# Side-chain changes in a minibinder against C-type lectin 37Db

The target is C-type lectin 37Db from Drosophila melanogaster.

Target sequence: SPLGNRYNLEIGEKQYYISLAKTNWFEASNHCRQNGGFLLNLESREELELLSPHLHPAYSYWLSINDLGERGVYVSEATGLEAPFLNWSAGEPDNSSGYDRCVELWLSTTSFQMNDLPCYSSVAFICQLN

Starting binder sequence: NFIEAYKKKRYKDLEKQFKVDAKVLEKLIKEKAEDETIESQIEQLIKVAIKMIGLNAKKAKKYYDQIKEVSKPYPKLEEAIKNLEINYDYHKAQ

Co-folded model of the target and the binder:
């Protein structure tokens, strides 16, 4: 693959680290923090549109977003504050397995959108580096 | 009622997504993509199927069976398949 399994990119003043190695949400969060960042705090549709072409379409990616602290209240783990941008796939969040407290960016038909998923699922991830 | 209409529409939308994702999988297999990439796409199908099973397990059985067949060459998917089976068995019993 021309991008490899792990790569960095810069969009504006924001630095990203993308890993196709799959981990649970907690492991991904720890990895990002151990490297001086945090799971991606996606802030706008514009950011998503600029980031999306750099993402391998056969993978989905953990984000900072979760409702672990209070069901139905989505916060960014990176800030501890309400997620600044939500872009749910149609019908999401649906808590389809009963334990879907973490949020991934997945390819829904033709665009990357958000889906709730069990935090223990094994998924690729995106760190935001500062 | 409005709940049943919502469930039918959502099932149709998920079924459409499943068929698109299955075509992507078919292409990846034909092009001999890396196992890791193929496995990731099958996991995408599993996520969609679990949602469909929760809405109508009876109708979703054919997609459940399709996933089990296509995943056979990929033993790393064992845990994901077990999760799919648990969801199917639970909702089938409802």
């Amino acid at each position: 693959s021309p991008l490899g399994n792990r790569y960095n990119l810069e969009i504006g003043e924001k630095q990203y680290y993308i890993s196709l190695a799959k981990t649970n949400w907690f492991e991904a969060s720890n990895h990002c923090r151990q490297n001086g960042g945090f799971l991606l705090n996606l802030e706008s549709r514009e950011e998503l549109e600029l980031l999306s072409p750099h993402l391998h379409p056969a993978y989905s990616y953990w984000l900072s977003i979760n409702d672990l602290g209070e069901r139905g209240v989505y916060v960014s783990e990176a800030t501890g504050l309400e997620a600044p941008f939500l872009n749910w796939s149609a019908g999401e969040p649906d808590n389809s397995s009963g334990y879907d407290r973490c949020v991934e960016l997945w390819l829904s038909t033709t665009s990357f959108q958000m889906n709730d998923l069990p935090c223990y699922s094994s998924v690729a991830f995106i760190c935001q580096l500062n | 009622n409005f709940i049943e209409a919502y469930k039918k529409k959502r099932y149709k939308d998920l079924e459409k997504q499943f068929k698109v994702d299955a075509k992507v999988l078919e292409k990846l297999i034909k092009e001999k993509a890396e196992d890791e990439t193929i496995e990731s796409q099958i996991e995408q199908l599993i996520k969609v199927a679990i949602k469909m099973i929760g809405l109508n397990a009876k109708k979703a059985k054919k997609y459940y069976d399709q996933i089990k067949e296509v995943s056979k060459p990929y033993p790393k998917l064992e845990e994901a398949i077990k999760n799919l089976e648990i969801n199917y068995d639970y909702h089938k019993a409802q």

All structures and binding effects described here are predicted by computation, and none has been measured.

## Around the target's Trp106

The first mutant combines Val20Phe with Lys51Leu and ranks far worse than the starting sequence, with no reliable binding pose. The binder's Val20 only grazes the target's Thr109, but Lys51, on helix 2, forms salt bridges with target Glu92 and Asp94, hydrogen-bonds to Asn115 and rests against Trp106. Leucine cannot make those polar contacts, a likely cost, although the phenylalanine may also contribute.

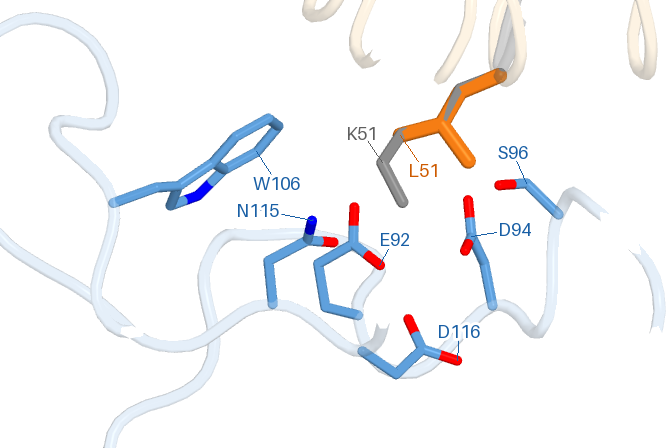
Lys51Leu overlaid on the parent pose near Glu92, Asp94 and Trp106, with the old side chain gray, the new one orange and target residues blue. In every panel, a dashed line is a polar contact in that particular model; the discussion ignores those that don't recur across predictions.

Ser40Ile with Gln44Val gives a large predicted loss. In the parent sequence, these helix 2 residues hydrogen-bond to the target backbone, Ser40 at Ala58 and Gln44 at Leu107. Branched hydrocarbon side chains can form neither bond, which may be why no dependable complex emerges.

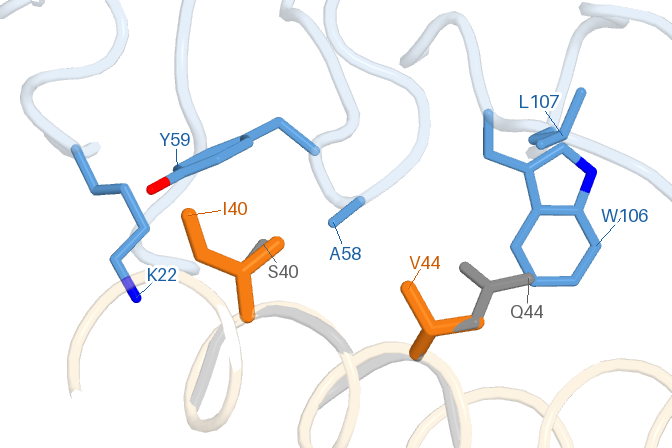
Ser40Ile and Gln44Val overlaid on the parent pose, beside target Ala58, Tyr59, Trp106 and Leu107.

For Lys47His plus Asp65Glu, predicted affinity is much lower and the pose is uncertain. Binder Lys47 pairs with the target's Glu104, hydrogen-bonds to Ser60 and lies against Trp106 and Leu117, whereas binder Asp65, on helix 3, has no lasting contact. The shorter, mostly neutral histidine is therefore the likelier cause.

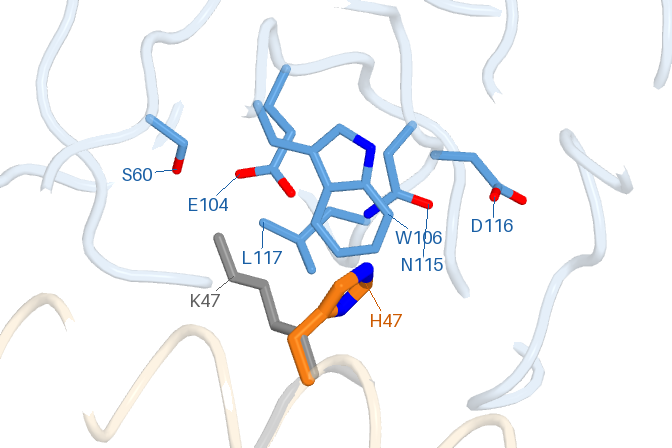
Lys47His overlaid on the parent pose, among target Ser60, Glu104, Trp106 and Leu117.

## The target loop from His56 to Ser60

Thr37Val and Gln41Ala together bring a large predicted gain, and this mutant becomes the parent sequence. Val37 gives up threonine's hydrogen bond to target Tyr59, and Ala41, like the glutamine before it, only brushes target Ala58. Elsewhere, binder Asp13, Val20 and Val24 settle against target Ala90, Thr109 and Pro57, respectively, while binder Gln44 leaves Trp106 and Leu107. A smaller residue at 41 may let the helices seat differently, but neither mutation is tested alone.

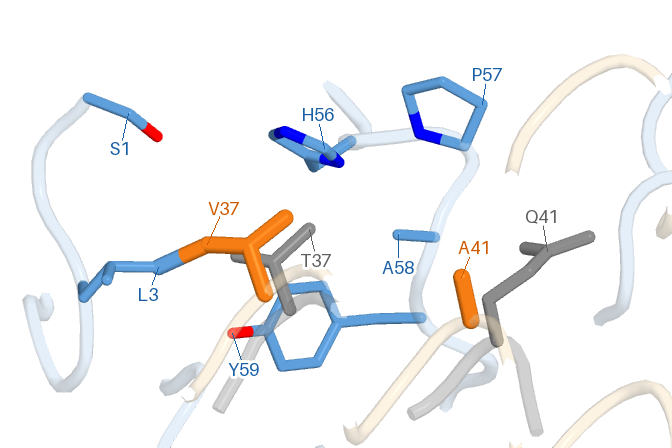
Thr37Val and Gln41Ala beside target His56, Pro57, Ala58 and Tyr59.

With Val24Ile and Ser40Phe, predicted binding is far weaker, and the binder cannot be placed reliably. Val24 sits against target Pro57 and Ala58, while Ser40 hydrogen-bonds to target Lys22 and the Ala58 backbone. Like isoleucine earlier, phenylalanine replaces that hydroxyl with bulk, which suggests a need for a small polar residue, though each comes with a second mutation.

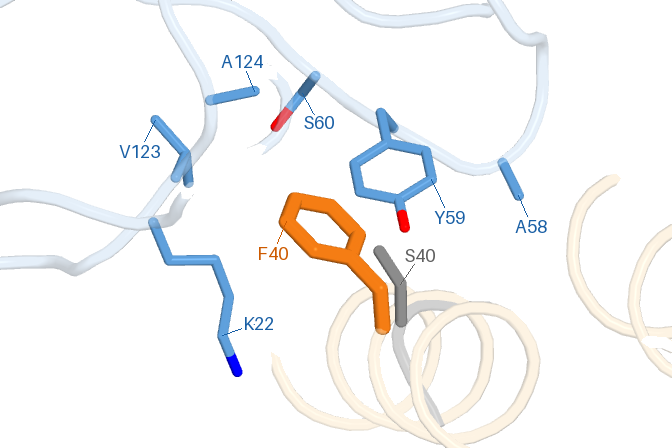
Ser40Phe near target Lys22, Ala58, Tyr59 and Ser60.

The mutant carrying Val20Leu and Gln44Phe ranks far worse. In the parent sequence, Val20 touches target Leu107 and Thr109, and Gln44 now hydrogen-bonds to target Ser60. An aromatic ring would remove that bond and could crowd the site, but there is no trustworthy pose to confirm this or to clear the leucine.

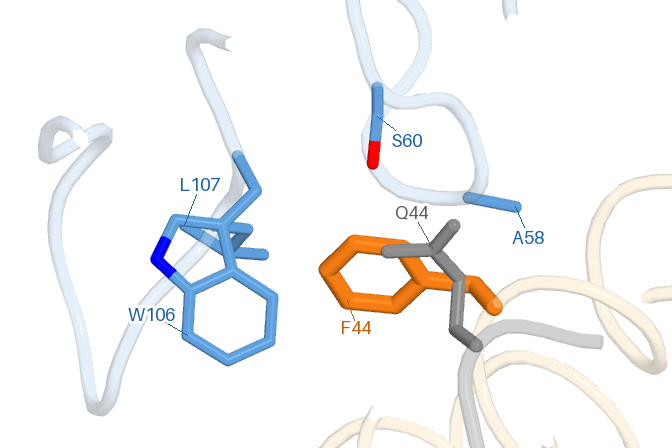
Gln44Phe among target Ala58, Ser60, Trp106 and Leu107.

Ala41Phe alone produces a large predicted loss and no convincing complex. The binder's alanine makes only glancing contact with target Ala58, yet light contact need not mean spare room. Helix 2 probably passes too close to the loop to admit a ring.

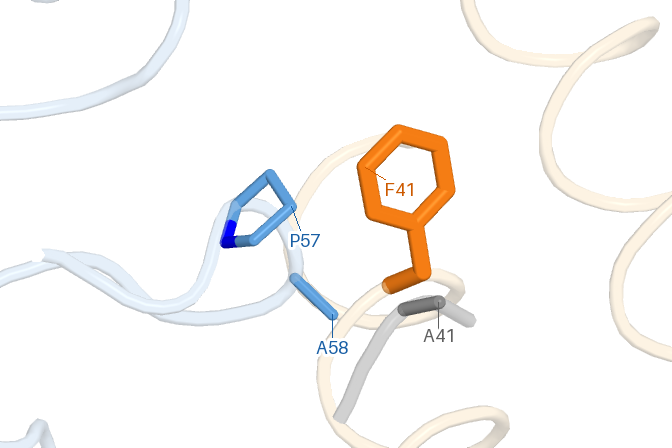
Ala41Phe next to target Pro57 and Ala58.

## The target's acidic residues and their neighbors

Arg10Asn paired with Ala41Leu lowers predicted affinity sharply, leaving the pose unresolved. Arg10, on binder helix 1, forms salt bridges with target Glu92 and Asp94 and hydrogen-bonds to the Ala90 backbone. Asparagine lacks its charge and reach, while leucine again enlarges position 41, so either could be responsible.

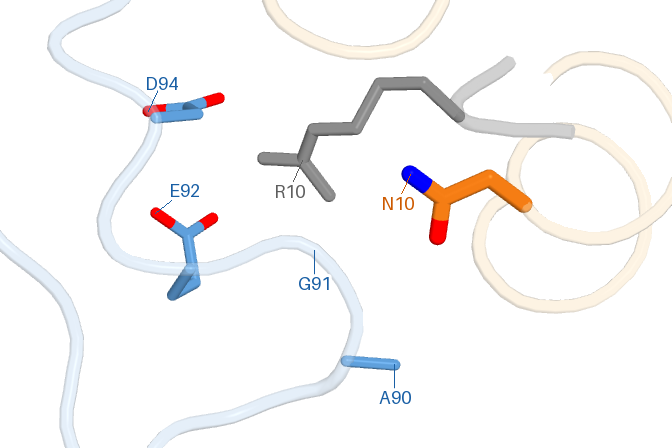
Arg10Asn beside target Ala90, Gly91, Glu92 and Asp94.

Gln17Trp with Lys47Tyr ranks far worse and yields no reliable pose. Binder Gln17 lies against target Trp106 and hydrogen-bonds to Ser108 and the Leu107 backbone. Tryptophan may be too large there, and tyrosine at 47 cannot keep the salt bridge to target Glu104.

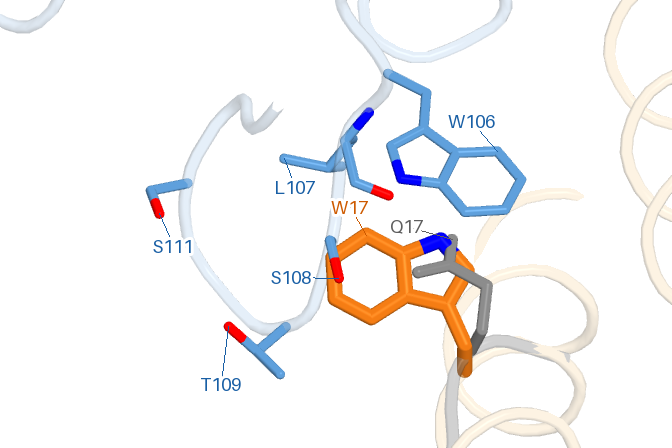
Gln17Trp overlaid on the parent pose, near target Trp106, Leu107, Ser108 and Thr109.

When Lys47Ile is the only mutation, predicted binding is much weaker. The binder adopts a different pose, in which isoleucine still touches target Trp106 but loses lysine's contacts with Ser60, Glu104 and Leu117. Hydrophobic contact alone appears insufficient at this position.

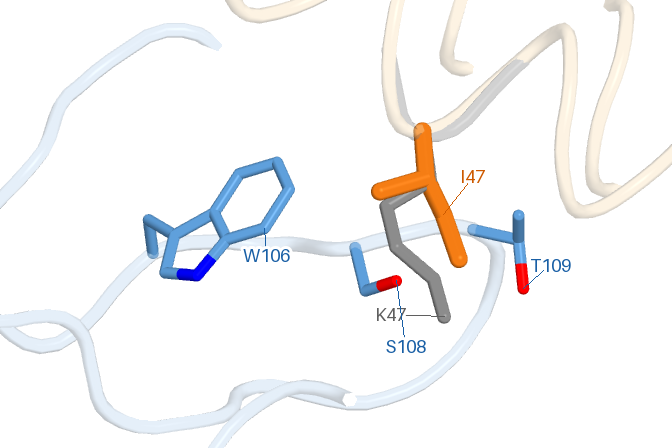
Lys47Ile near target Trp106, Ser108 and Thr109, with the parent binder overlaid on the mutant's pose.

## Outside the contact surface and along helix 2

Lys76Ala gives a predicted gain and is carried into the parent sequence. Neither lysine nor alanine at this helix 4 position makes a persistent contact with the target, so the interface does not explain the result.

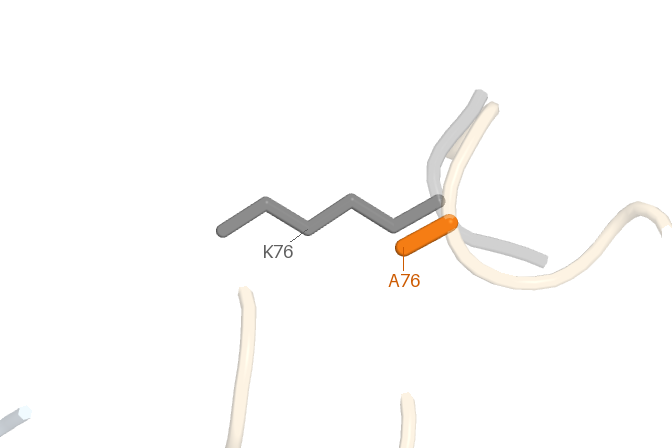
Lys76Ala, with no target residue near enough to draw.

The combination of Glu36Asp and Lys47Arg ranks worse. Binder Glu36 rests on target Pro2, whereas Asp36 only skims Tyr59. Arg47 keeps the bonds to target Ser60 and Glu104 but no longer lies against Trp106, and binder Lys51 picks up a contact with target Ser96. Lysine may combine charge and packing better than arginine here, though the change at 36 could also account for the loss.

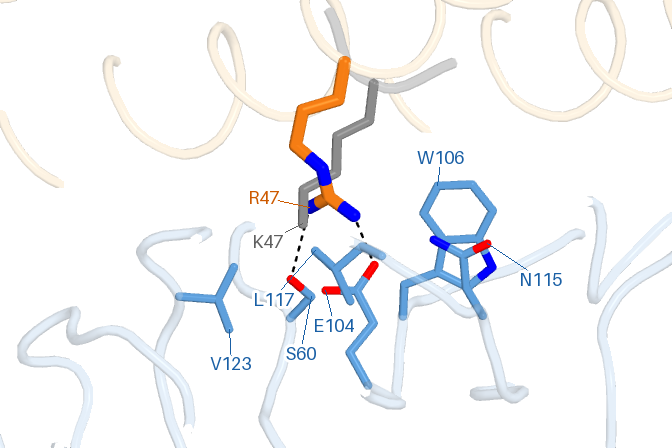
Lys47Arg among target Ser60, Glu104, Trp106 and Leu117.

## The target surface from Pro57 across to Trp106

With Gln17Ser and Asp21Leu, predicted affinity is higher, and both mutations join the parent sequence. Ser17 gives up glutamine's contacts with target Trp106 and Leu107, keeps a hydrogen bond to Ser108 and adds one to the Thr109 backbone. Leu21 nestles against target Leu107, which aspartate hardly reached, and binder Ala41 replaces Val24 against target Ala58. Exchanging a charge for a hydrocarbon beside a leucine plausibly helps, but the gain belongs to the pair.

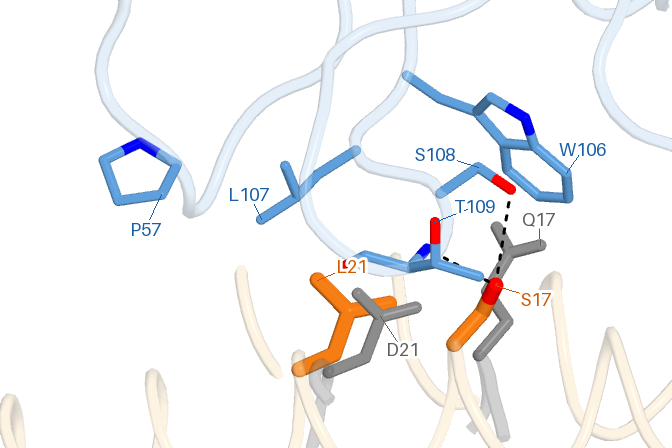
Gln17Ser and Asp21Leu near target Pro57, Leu107, Ser108 and Thr109.

Val24Glu plus Glu43Asp results in a predicted loss. Glu24 still touches target Pro57 and Asp43 retains the salt bridge to target Lys22, but binder Ala41 loses its packing against Ala58. A charge beside the nonpolar proline may be costly, or the shorter acid may pull helix 2 out of place.

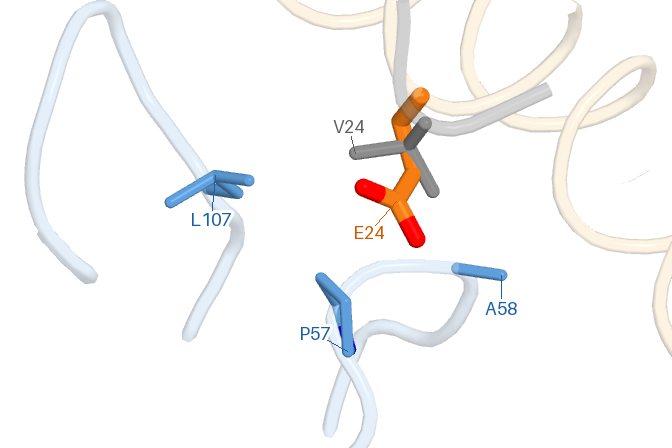
Val24Glu beside target Pro57, Ala58 and Leu107.

Ser17His with Gln44Asn strengthens predicted binding, making this the parent sequence. His17 trades serine's hydrogen bonds for one to the target's Leu107 backbone, and its ring fits against Trp106, Ser108 and Thr109. Asn44 bonds to the target's Ala58 backbone instead of Ser60. Binder Ala41 gains a backbone hydrogen bond to Ala58, and binder Val37 and Lys47 gain packing against target Tyr59 and Leu117, respectively, although binder Arg10 loses its packing against Asp94. Together, the compact ring and shorter amide seem to allow a closer fit.

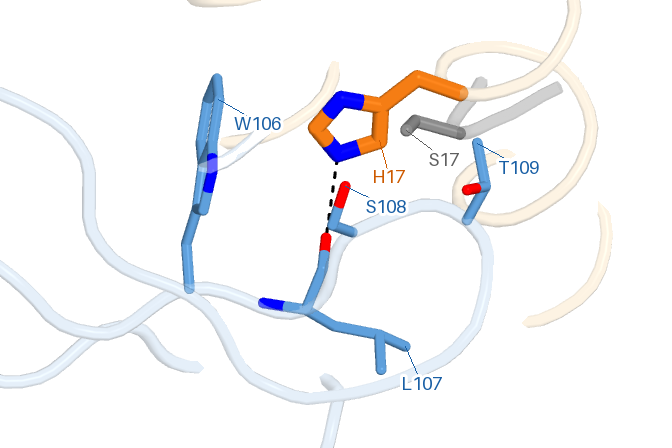
Ser17His beside target Trp106, Leu107, Ser108 and Thr109.

Lys47Tyr combined with Val48Phe ranks far worse, without a dependable pose. Both original binder residues lie against target Trp106. Aromatic replacements may crowd it, and tyrosine again removes the charge that pairs with target Glu104.

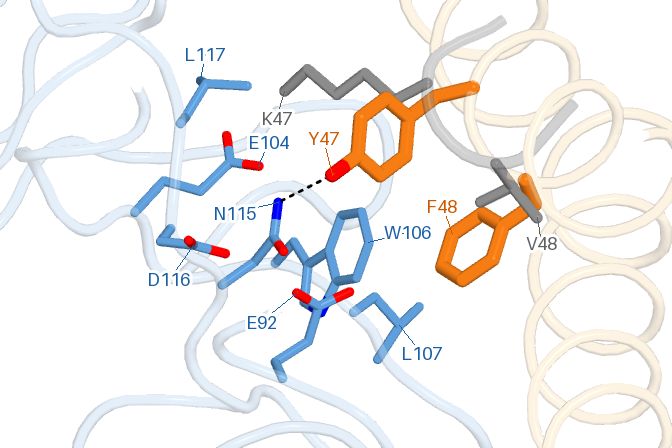
Lys47Tyr and Val48Phe near target Glu104, Trp106 and Leu117.

## The interface as a whole

The best design carries Gln17His, Asp21Leu, Thr37Val, Gln41Ala, Gln44Asn and Lys76Ala, and it ranks far better than the start.

Its sequence is: NFIEAYKKKRYKDLEKHFKVLAKVLEKLIKEKAEDEVIESAIENLIKVAIKMIGLNAKKAKKYYDQIKEVSKPYPALEEAIKNLEINYDYHKAQ

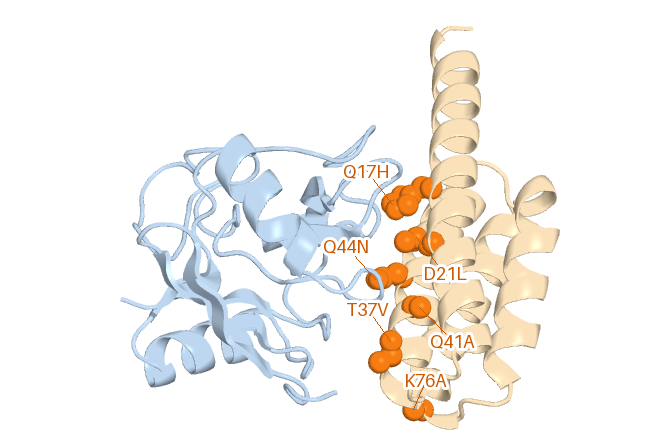
The whole final complex, with the target pale blue, the binder pale orange and side chains that differ from the start as orange spheres.

The predictions favor long, positive binder side chains facing the target's acids: Arg10 and Lys51 at Glu92 and Asp94, and Lys47 at Glu104. Lys47 has the firmest support, since every mutant replacing it ranks worse, including the one with arginine. Binder Glu43 supplies the opposite charge for target Lys22.

Along the target's Ala58 loop, they favor small binder residues, with alanine at 41 and short hydrogen-bonding side chains at 40 and 44. Moderate-sized side chains complete the modelled surface: His17 along target Trp106 to Thr109, Leu21 on Leu107, and valines at 20, 24, 37 and 48 on Thr109, Pro57, Tyr59 and Trp106, respectively.

They disfavor removing the positive charges at 10, 47 and 51, enlarging 41, or putting hydrophobic residues at 40 and 44. Of these cautions, only those at 41 and 47 rest on single mutations, and the others are inferred from pairs.